# Nanobody mutations against a mycobacterial DUF3887 domain

A phenylalanine on a strand beside a helical patch marked this site on the target, a DUF3887 domain-containing protein from Mycobacteriaceae. All structures were computed, and each change in binding was a prediction rather than a measurement.

Target: MLPDQVALATLDEIVRGDYPAAAADFNPTMQSLLPTQALQQSWDLYQQVFGAYQSHGVPENIQRGDVTVVNVPLQMTRRPGQFRLSVQPDGTVASLTFLKEGVPVP

Starting nanobody: DVQLVESGGGLVQPGGSLRLSCAASESINRYDIMAWYRQGPGEQRELVAVISPPLGELYADSVKGRFTISRDNAKNMVYLLMSNLRPEDTAVYYCNRNGKSPWGQGTQVTVSS

Computed backbone of the complex, before any changes:
């Protein structure tokens, strides 16, 4: 599955509240360090600050070595944000962040 | 079960500063969501600030630019540096890990001239 497809599927699962499905493609380190309850709380807290989720924009893929960073613009009711995922060559997720608009990819 | 103990509250004049501390009874995981909440008289508990790798540092609009959340994993500590305090910042402040109960007793901050 292409990196942007992984990111959009993960985002859709988070938005639908299916956190086990959203975490299914996490690599083993991510699974142990970011359990589904923590993922749920992160999304809930993000929405407390940014407002409720409305929609997403077009993903942007940025290659960093073997890892593809996928950045997905988010339209939220209070202010826009970004959903960012790092995808390894084997299709697993190495990182996940919810960000404010304009944070550059390092 | 991680125990969290808040301290550092007190009486301060408007425009003043305080640093709140939150001591954890065991190591804080680097992916833990650490947060400060507050509850004013007759009000609902509200999010003030959060720090975690998935979120970075996020702040409620009412405190943005005045408060700073930080963590010291070596000491199992979370801090809230409060600057330019206003009377509306008067509340009991609570530290929290991963949104889990039970809530501690918190630390009272009173901003009054």

Numbering is sequential along each chain, not by antibody convention. Initially, the binder's CDR2 loop met target Phe98 through a backbone hydrogen bond from Pro54 and the side chain of Leu55. CDR1 lay against target Leu33, Ala38, Gln41 and Ser42. Each candidate was built on the template, the best design so far.

## 1. Ser52Ala + Pro54Ala + Glu57Gln + Lys100Asn

Given these four mutations, the candidate was expected to surpass the starting design in binding, and it became the template. In CDR2, Ala54 kept proline's packing on target Leu34 and its backbone bond to Phe98, while positions 52 and 57 had no stable contact before or after. CDR3's Asn100 gave up lysine's faint touch on target Gln37. No mutation could be credited individually.

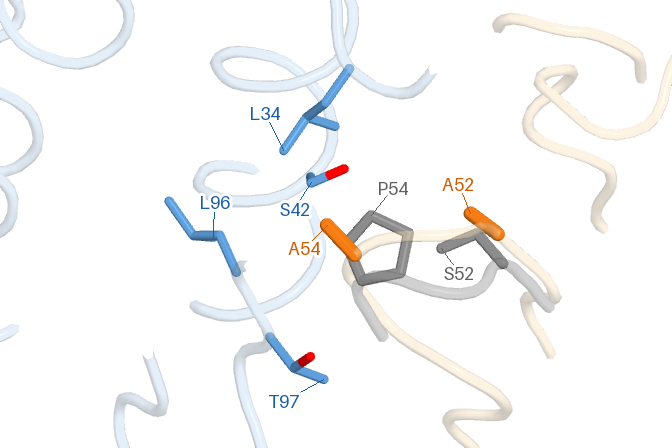
Pro54Ala and Ser52Ala near target Leu34, Ser42, Leu96 and Thr97, with old side chains gray, new ones orange and target residues blue. Only one of the repeated predictions is pictured each time, with dashes for its possible hydrogen bonds; some don't hold up in repeat predictions, and the text doesn't count them.

## 2. Leu55Lys + Asn98Ser

Judged against the template, the predicted hold with Leu55Lys + Asn98Ser was far looser, and no reliable pose emerged. Leu55 had nestled among target Ser42, Leu45, Tyr46 and Phe98, whereas CDR3's Asn98 only grazed Gln41. A charge in that largely hydrophobic pocket was the likelier culprit.

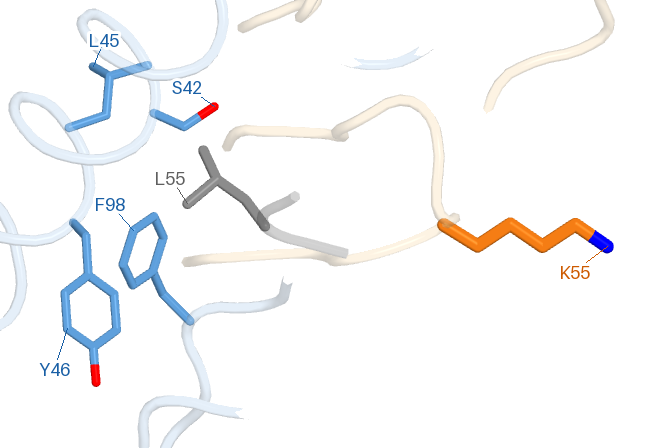
Leu55Lys overlaid on the template's pose, with target Ser42, Leu45, Tyr46 and Phe98.

## 3. Gly99Pro

Due to Gly99Pro, the modelled interaction was undermined. Both residues at this CDR3 position merely brushed target Gln41, but the template's salt bridge from framework Asp61 to target Arg78 disappeared. Proline restricts the backbone, so the effect may have been indirect.

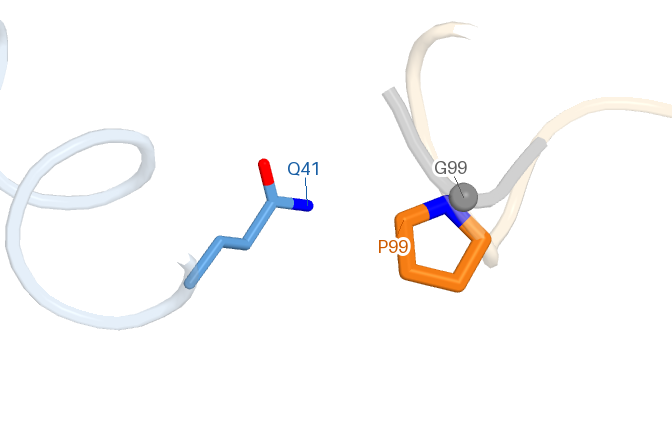
Gly99Pro beside target Gln41.

## 4. Ser101Ala

Given Ser101Ala, predicted binding fell far short of the template's. Neither residue at this CDR3 position held a target contact, yet the pose shifted. Binder Ala54 lost target Leu34 and the backbone bond to Phe98, meeting Leu99 instead. Binder Ile33 moved from Gln41 to Leu45, and Tyr31 picked up Met30. Why removing one hydroxyl did this was unclear.

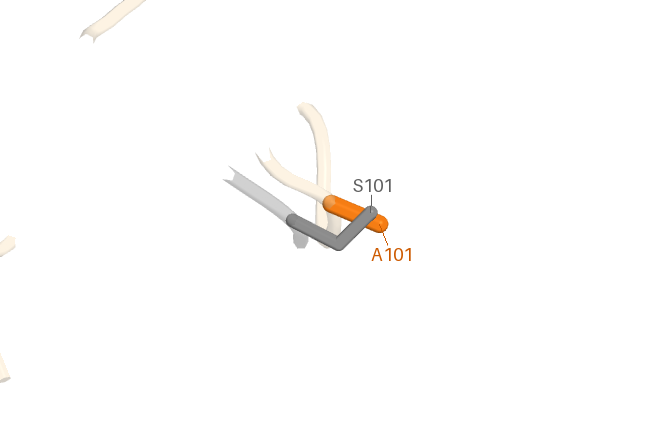
Ser101Ala, with the old binder overlaid on the new pose and no target residue close enough to draw.

## 5. Pro53Val

With Pro53Val, the computed hold was much looser than the template's, and the binder could not be placed with confidence. Pro53 had scarcely reached target Leu33, so its value probably lay in shaping CDR2 just ahead of Ala54 and Leu55.

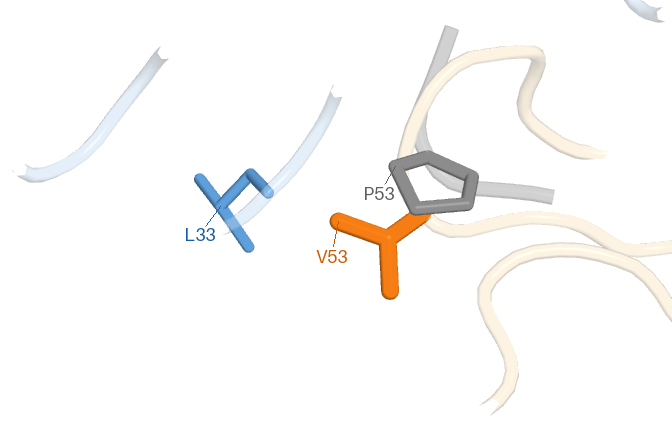
Pro53Val overlaid on the template's pose, near target Leu33.

## 6. Asp32Pro

Asp32Pro reinforced the predicted interaction and was carried forward. In CDR1, aspartate had lacked a lasting contact, while proline lightly touched target Leu33 and Ala38. Binder Tyr31 let go of Leu33, but Ala54 gained packing on Phe98 and Leu58 on Val49. An uncharged, rigid residue may have seated the loop better beside this nonpolar patch.

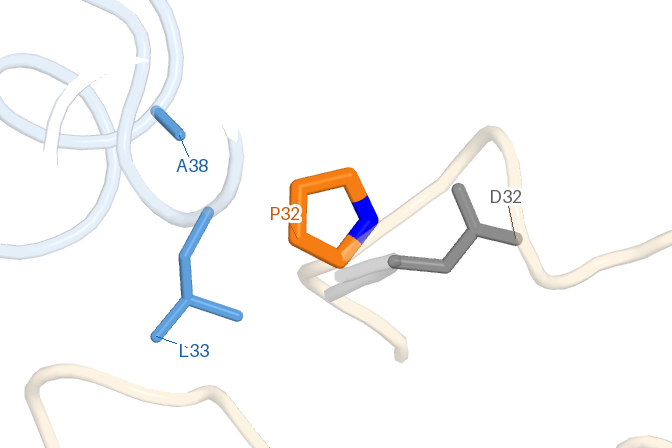
Asp32Pro near target Leu33 and Ala38.

## 7. Val50Thr

Given Val50Thr, the candidate was expected to bind less well than the template. Both side chains at this CDR2 position rested on target Leu45. Threonine has nearly valine's shape but swaps a methyl for a hydroxyl, plausibly a poor trade against a leucine.

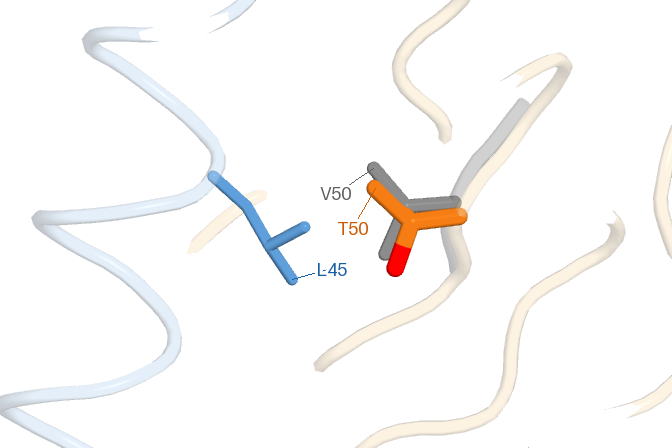
Val50Thr against target Leu45.

## 8. Leu58Phe

Against the template, the modelled grip with Leu58Phe was far looser, with no dependable pose. CDR2's Leu58 had fitted against target Tyr46, Val49 and Phe50. Phenylalanine is also hydrophobic, so its larger, flat ring was probably the obstacle.

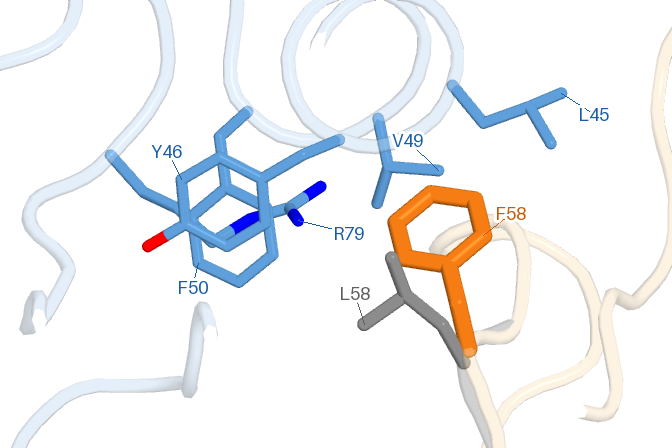
Leu58Phe overlaid on the template's pose, with target Leu45, Tyr46, Val49, Phe50 and Arg79.

## 9. Gly99Pro + Ser101Ala

Due to Gly99Pro + Ser101Ala, the computed interaction was reinforced, and the pair entered the template. Neither position held a steady target contact before or after, but nearby binder Arg97 gained a backbone hydrogen bond to target Gln41. Each mutation had hurt alone on an earlier template. Together they may have reshaped CDR3, although the intervening Asp32Pro could also have mattered.

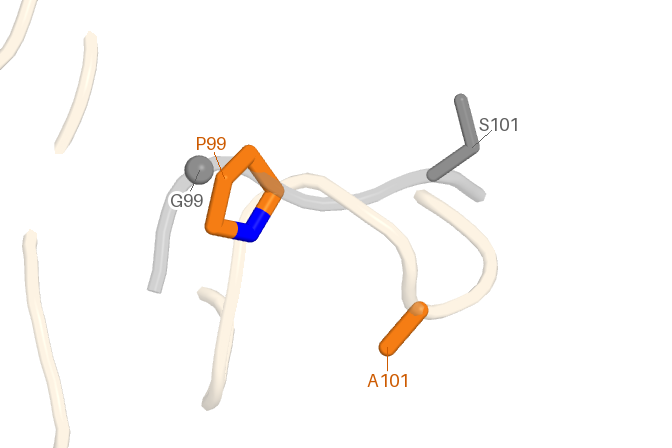
Gly99Pro + Ser101Ala, with no target residue close enough to draw.

## 10. Leu55Ile + Leu58Ala

Given Leu55Ile + Leu58Ala, binding was predicted to fall well below the template's, and no pose was convincing. The two leucines had covered target Ser42, Leu45, Tyr46, Val49, Phe50 and Phe98. Isoleucine branches closer to the backbone and alanine is much shorter, so either could have spoiled the fit.

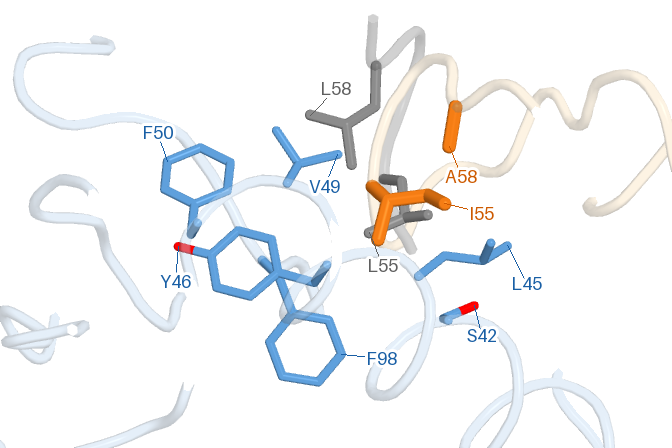
Leu55Ile + Leu58Ala with target Ser42, Leu45, Tyr46, Val49, Phe50 and Phe98.

## 11. Pro32Leu + Val50Thr

Judged against the template, Pro32Leu + Val50Thr gave a far looser predicted hold and an uncertain pose. Pro32 had skimmed target Leu33 and Ala38, and Val50 had leaned on Leu45. Val50Thr alone had cost less earlier, suggesting that losing the proline added to the damage.

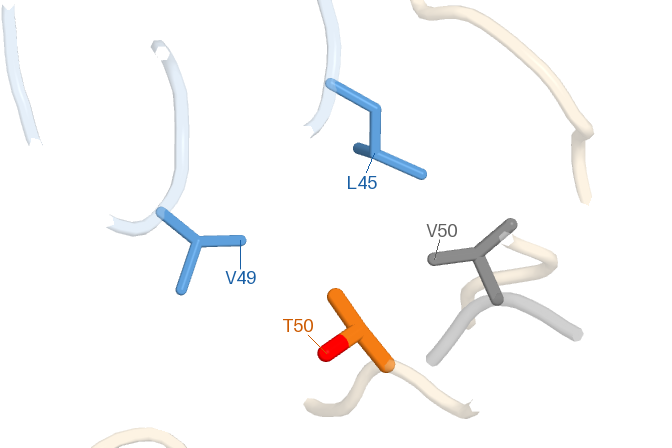
Val50Thr near target Leu45 and Val49.

## 12. Ala54Thr + Gln57Thr

Ala54Thr + Gln57Thr undermined the modelled interaction. Thr54 kept target Leu34 and the backbone bond to Phe98, and added a hydrogen bond to Ser42. However, it lost alanine's packing on Phe98, and binder Val50 came off Leu45. Position 57 still made no stable contact. The new bond apparently did not repay the lost packing.

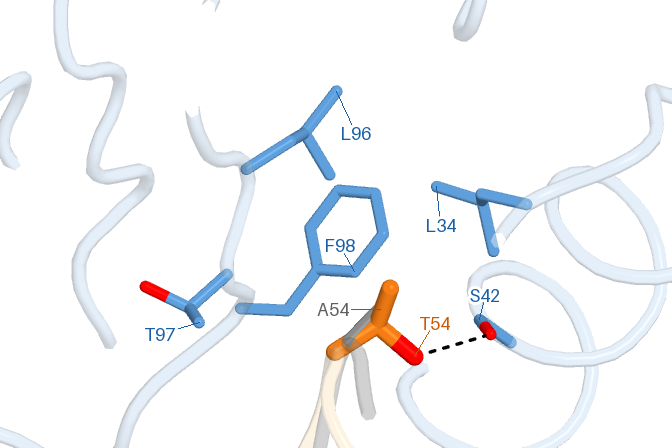
Ala54Thr among target Leu34, Ser42, Leu96, Thr97 and Phe98.

## 13. Ala54Ile + Leu55His

Given Ala54Ile + Leu55His, the candidate was expected to trail the template by a wide margin, and its placement was unreliable. Both original residues had pressed against target Phe98. Extra bulk at 54 or a polar ring at 55 could have disrupted that fit.

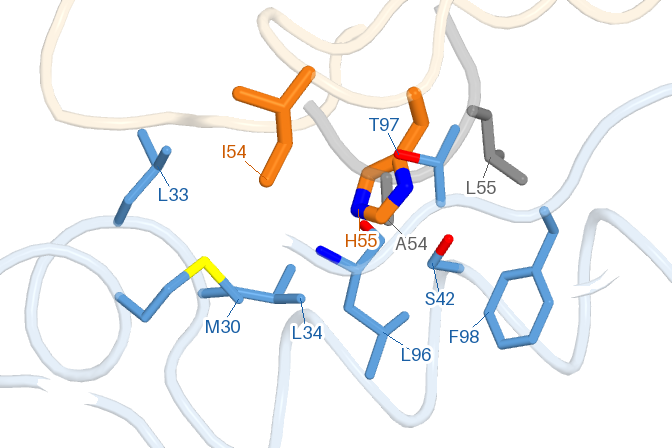
Ala54Ile + Leu55His near target Met30, Leu33, Leu34, Ser42 and Phe98.

## 14. Asn29Ser

With Asn29Ser, the predicted hold was neither firmer nor looser, and the template stayed as it was. Neither small polar residue at this CDR1 position engaged the target consistently.

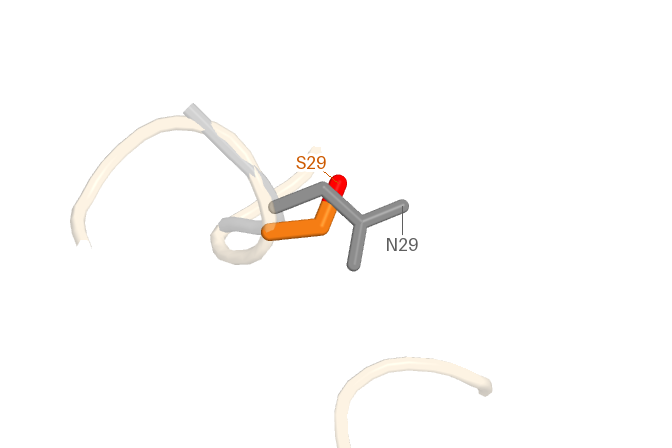
Asn29Ser, with no target residue close enough to draw.

## 15. Ile33Val

Due to Ile33Val, the computed interaction was strengthened, giving a new template. Valine, one carbon smaller, kept CDR1's packing on target Ala38 and Gln41. Binder Pro32 now settled onto Ala38, while Leu55 lost Leu45. The shorter side chain may have let CDR1 approach the helix more closely.

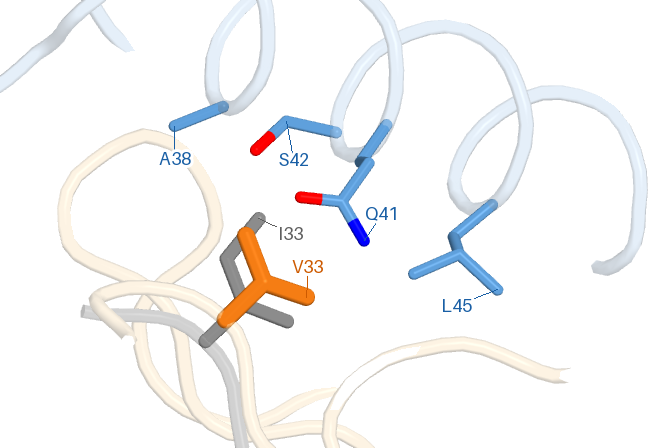
Ile33Val beside target Ala38, Gln41, Ser42 and Leu45.

## 16. Leu55Tyr

Given Leu55Tyr, expected binding fell far short of the template's, with no trustworthy pose. The space leucine had filled between target Ser42, Tyr46 and Phe98 was probably too confined for a hydroxyl-bearing ring.

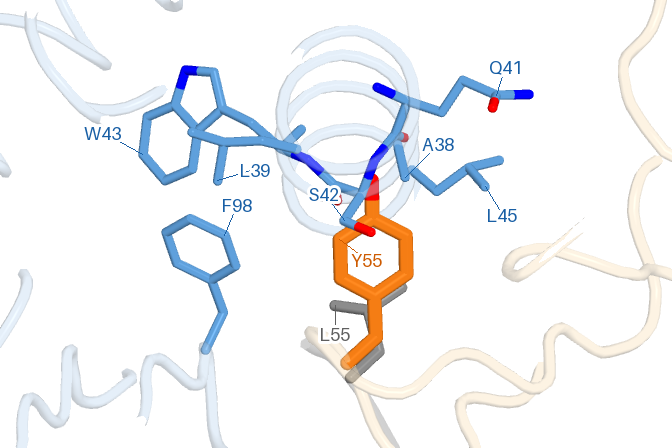
Leu55Tyr overlaid on the template's pose, with target residues including Leu39, Ser42, Trp43 and Phe98.

## 17. Ala54Phe

Compared with the template, the modelled hold with Ala54Phe was looser. Phenylalanine kept alanine's contacts and also reached target Phe26, Ala38, Leu39, Ser42 and Leu96, while binder Pro53 gained Leu34. The added contacts did not explain the decline, though the ring may have crowded the site.

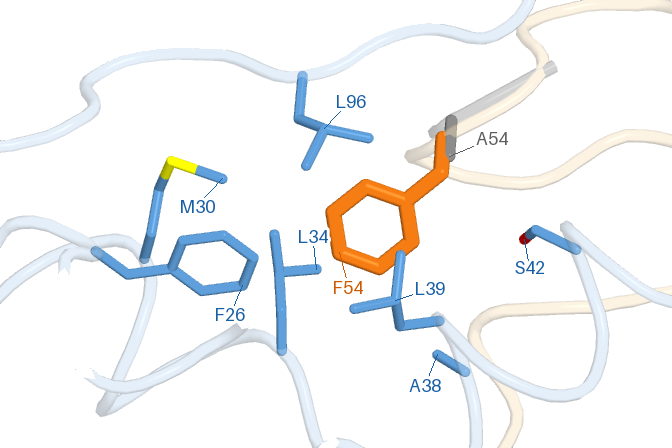
Ala54Phe among target Phe26, Met30, Leu34, Ala38, Leu39, Ser42 and Leu96.

## 18. Leu55Val

Leu55Val severely undermined the predicted interaction. Valine touched the same target residues as leucine: Ser42, Tyr46 and Phe98. Being shorter, it presumably filled the pocket less completely.

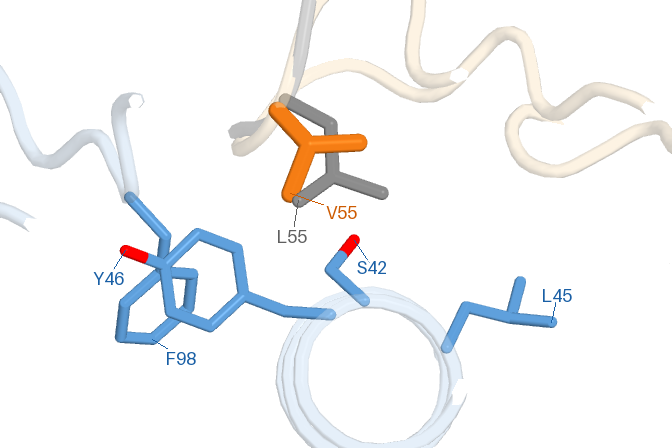
Leu55Val with target Ser42, Leu45, Tyr46 and Phe98.

## The resulting design

Candidate 15 was the best overall, with a confidently modelled interface and far stronger predicted binding than the start. It carried Asp32Pro + Ile33Val + Ser52Ala + Pro54Ala + Glu57Gln + Gly99Pro + Lys100Asn + Ser101Ala.

Final nanobody: DVQLVESGGGLVQPGGSLRLSCAASESINRYPVMAWYRQGPGEQRELVAVIAPALGQLYADSVKGRFTISRDNAKNMVYLLMSNLRPEDTAVYYCNRNPNAPWGQGTQVTVSS

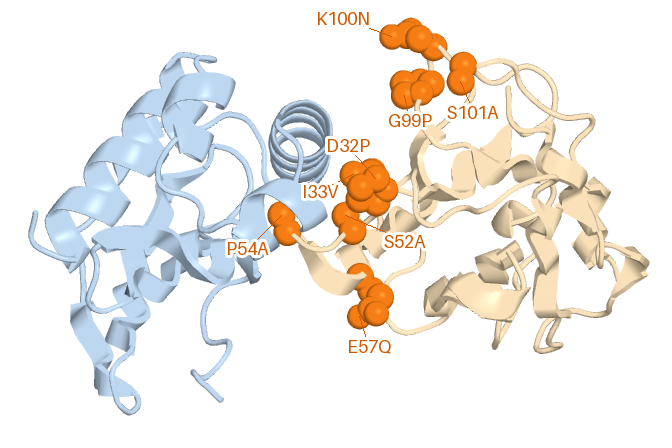
The final complex, with the target pale blue, the binder pale orange and side chains that differ from the start as orange spheres.

## What the target asked of a binder

The predictions favored a closely fitted, hydrophobic CDR2. Leu55 lay against target Ser42, Tyr46 and Phe98, and Leu58 against Tyr46, Val49 and Phe50. Every candidate replacing either fared far worse. Position 54 did best as a small alanine, packed on target Leu34 and Phe98 and backbone-bonded to the latter, with proline before it at 53. Nonpolar Val50 and framework Leu47 covered target Leu45.

In CDR1, the models preferred compact Pro32 and Val33 against target Ala38, with Val33 also meeting Gln41. CDR3 offered a backbone hydrogen bond from Arg97 to Gln41, and Pro99 and Ala101 helped only when introduced together. At the edge, binder Asp61 formed a salt bridge with target Arg79, although the like charge of binder Lys64 sat close by.

The predictions argued against aromatic rings at binder positions 54, 55 and 58, a shorter side chain at 55, a hydroxyl at 50, and giving up the proline at 53.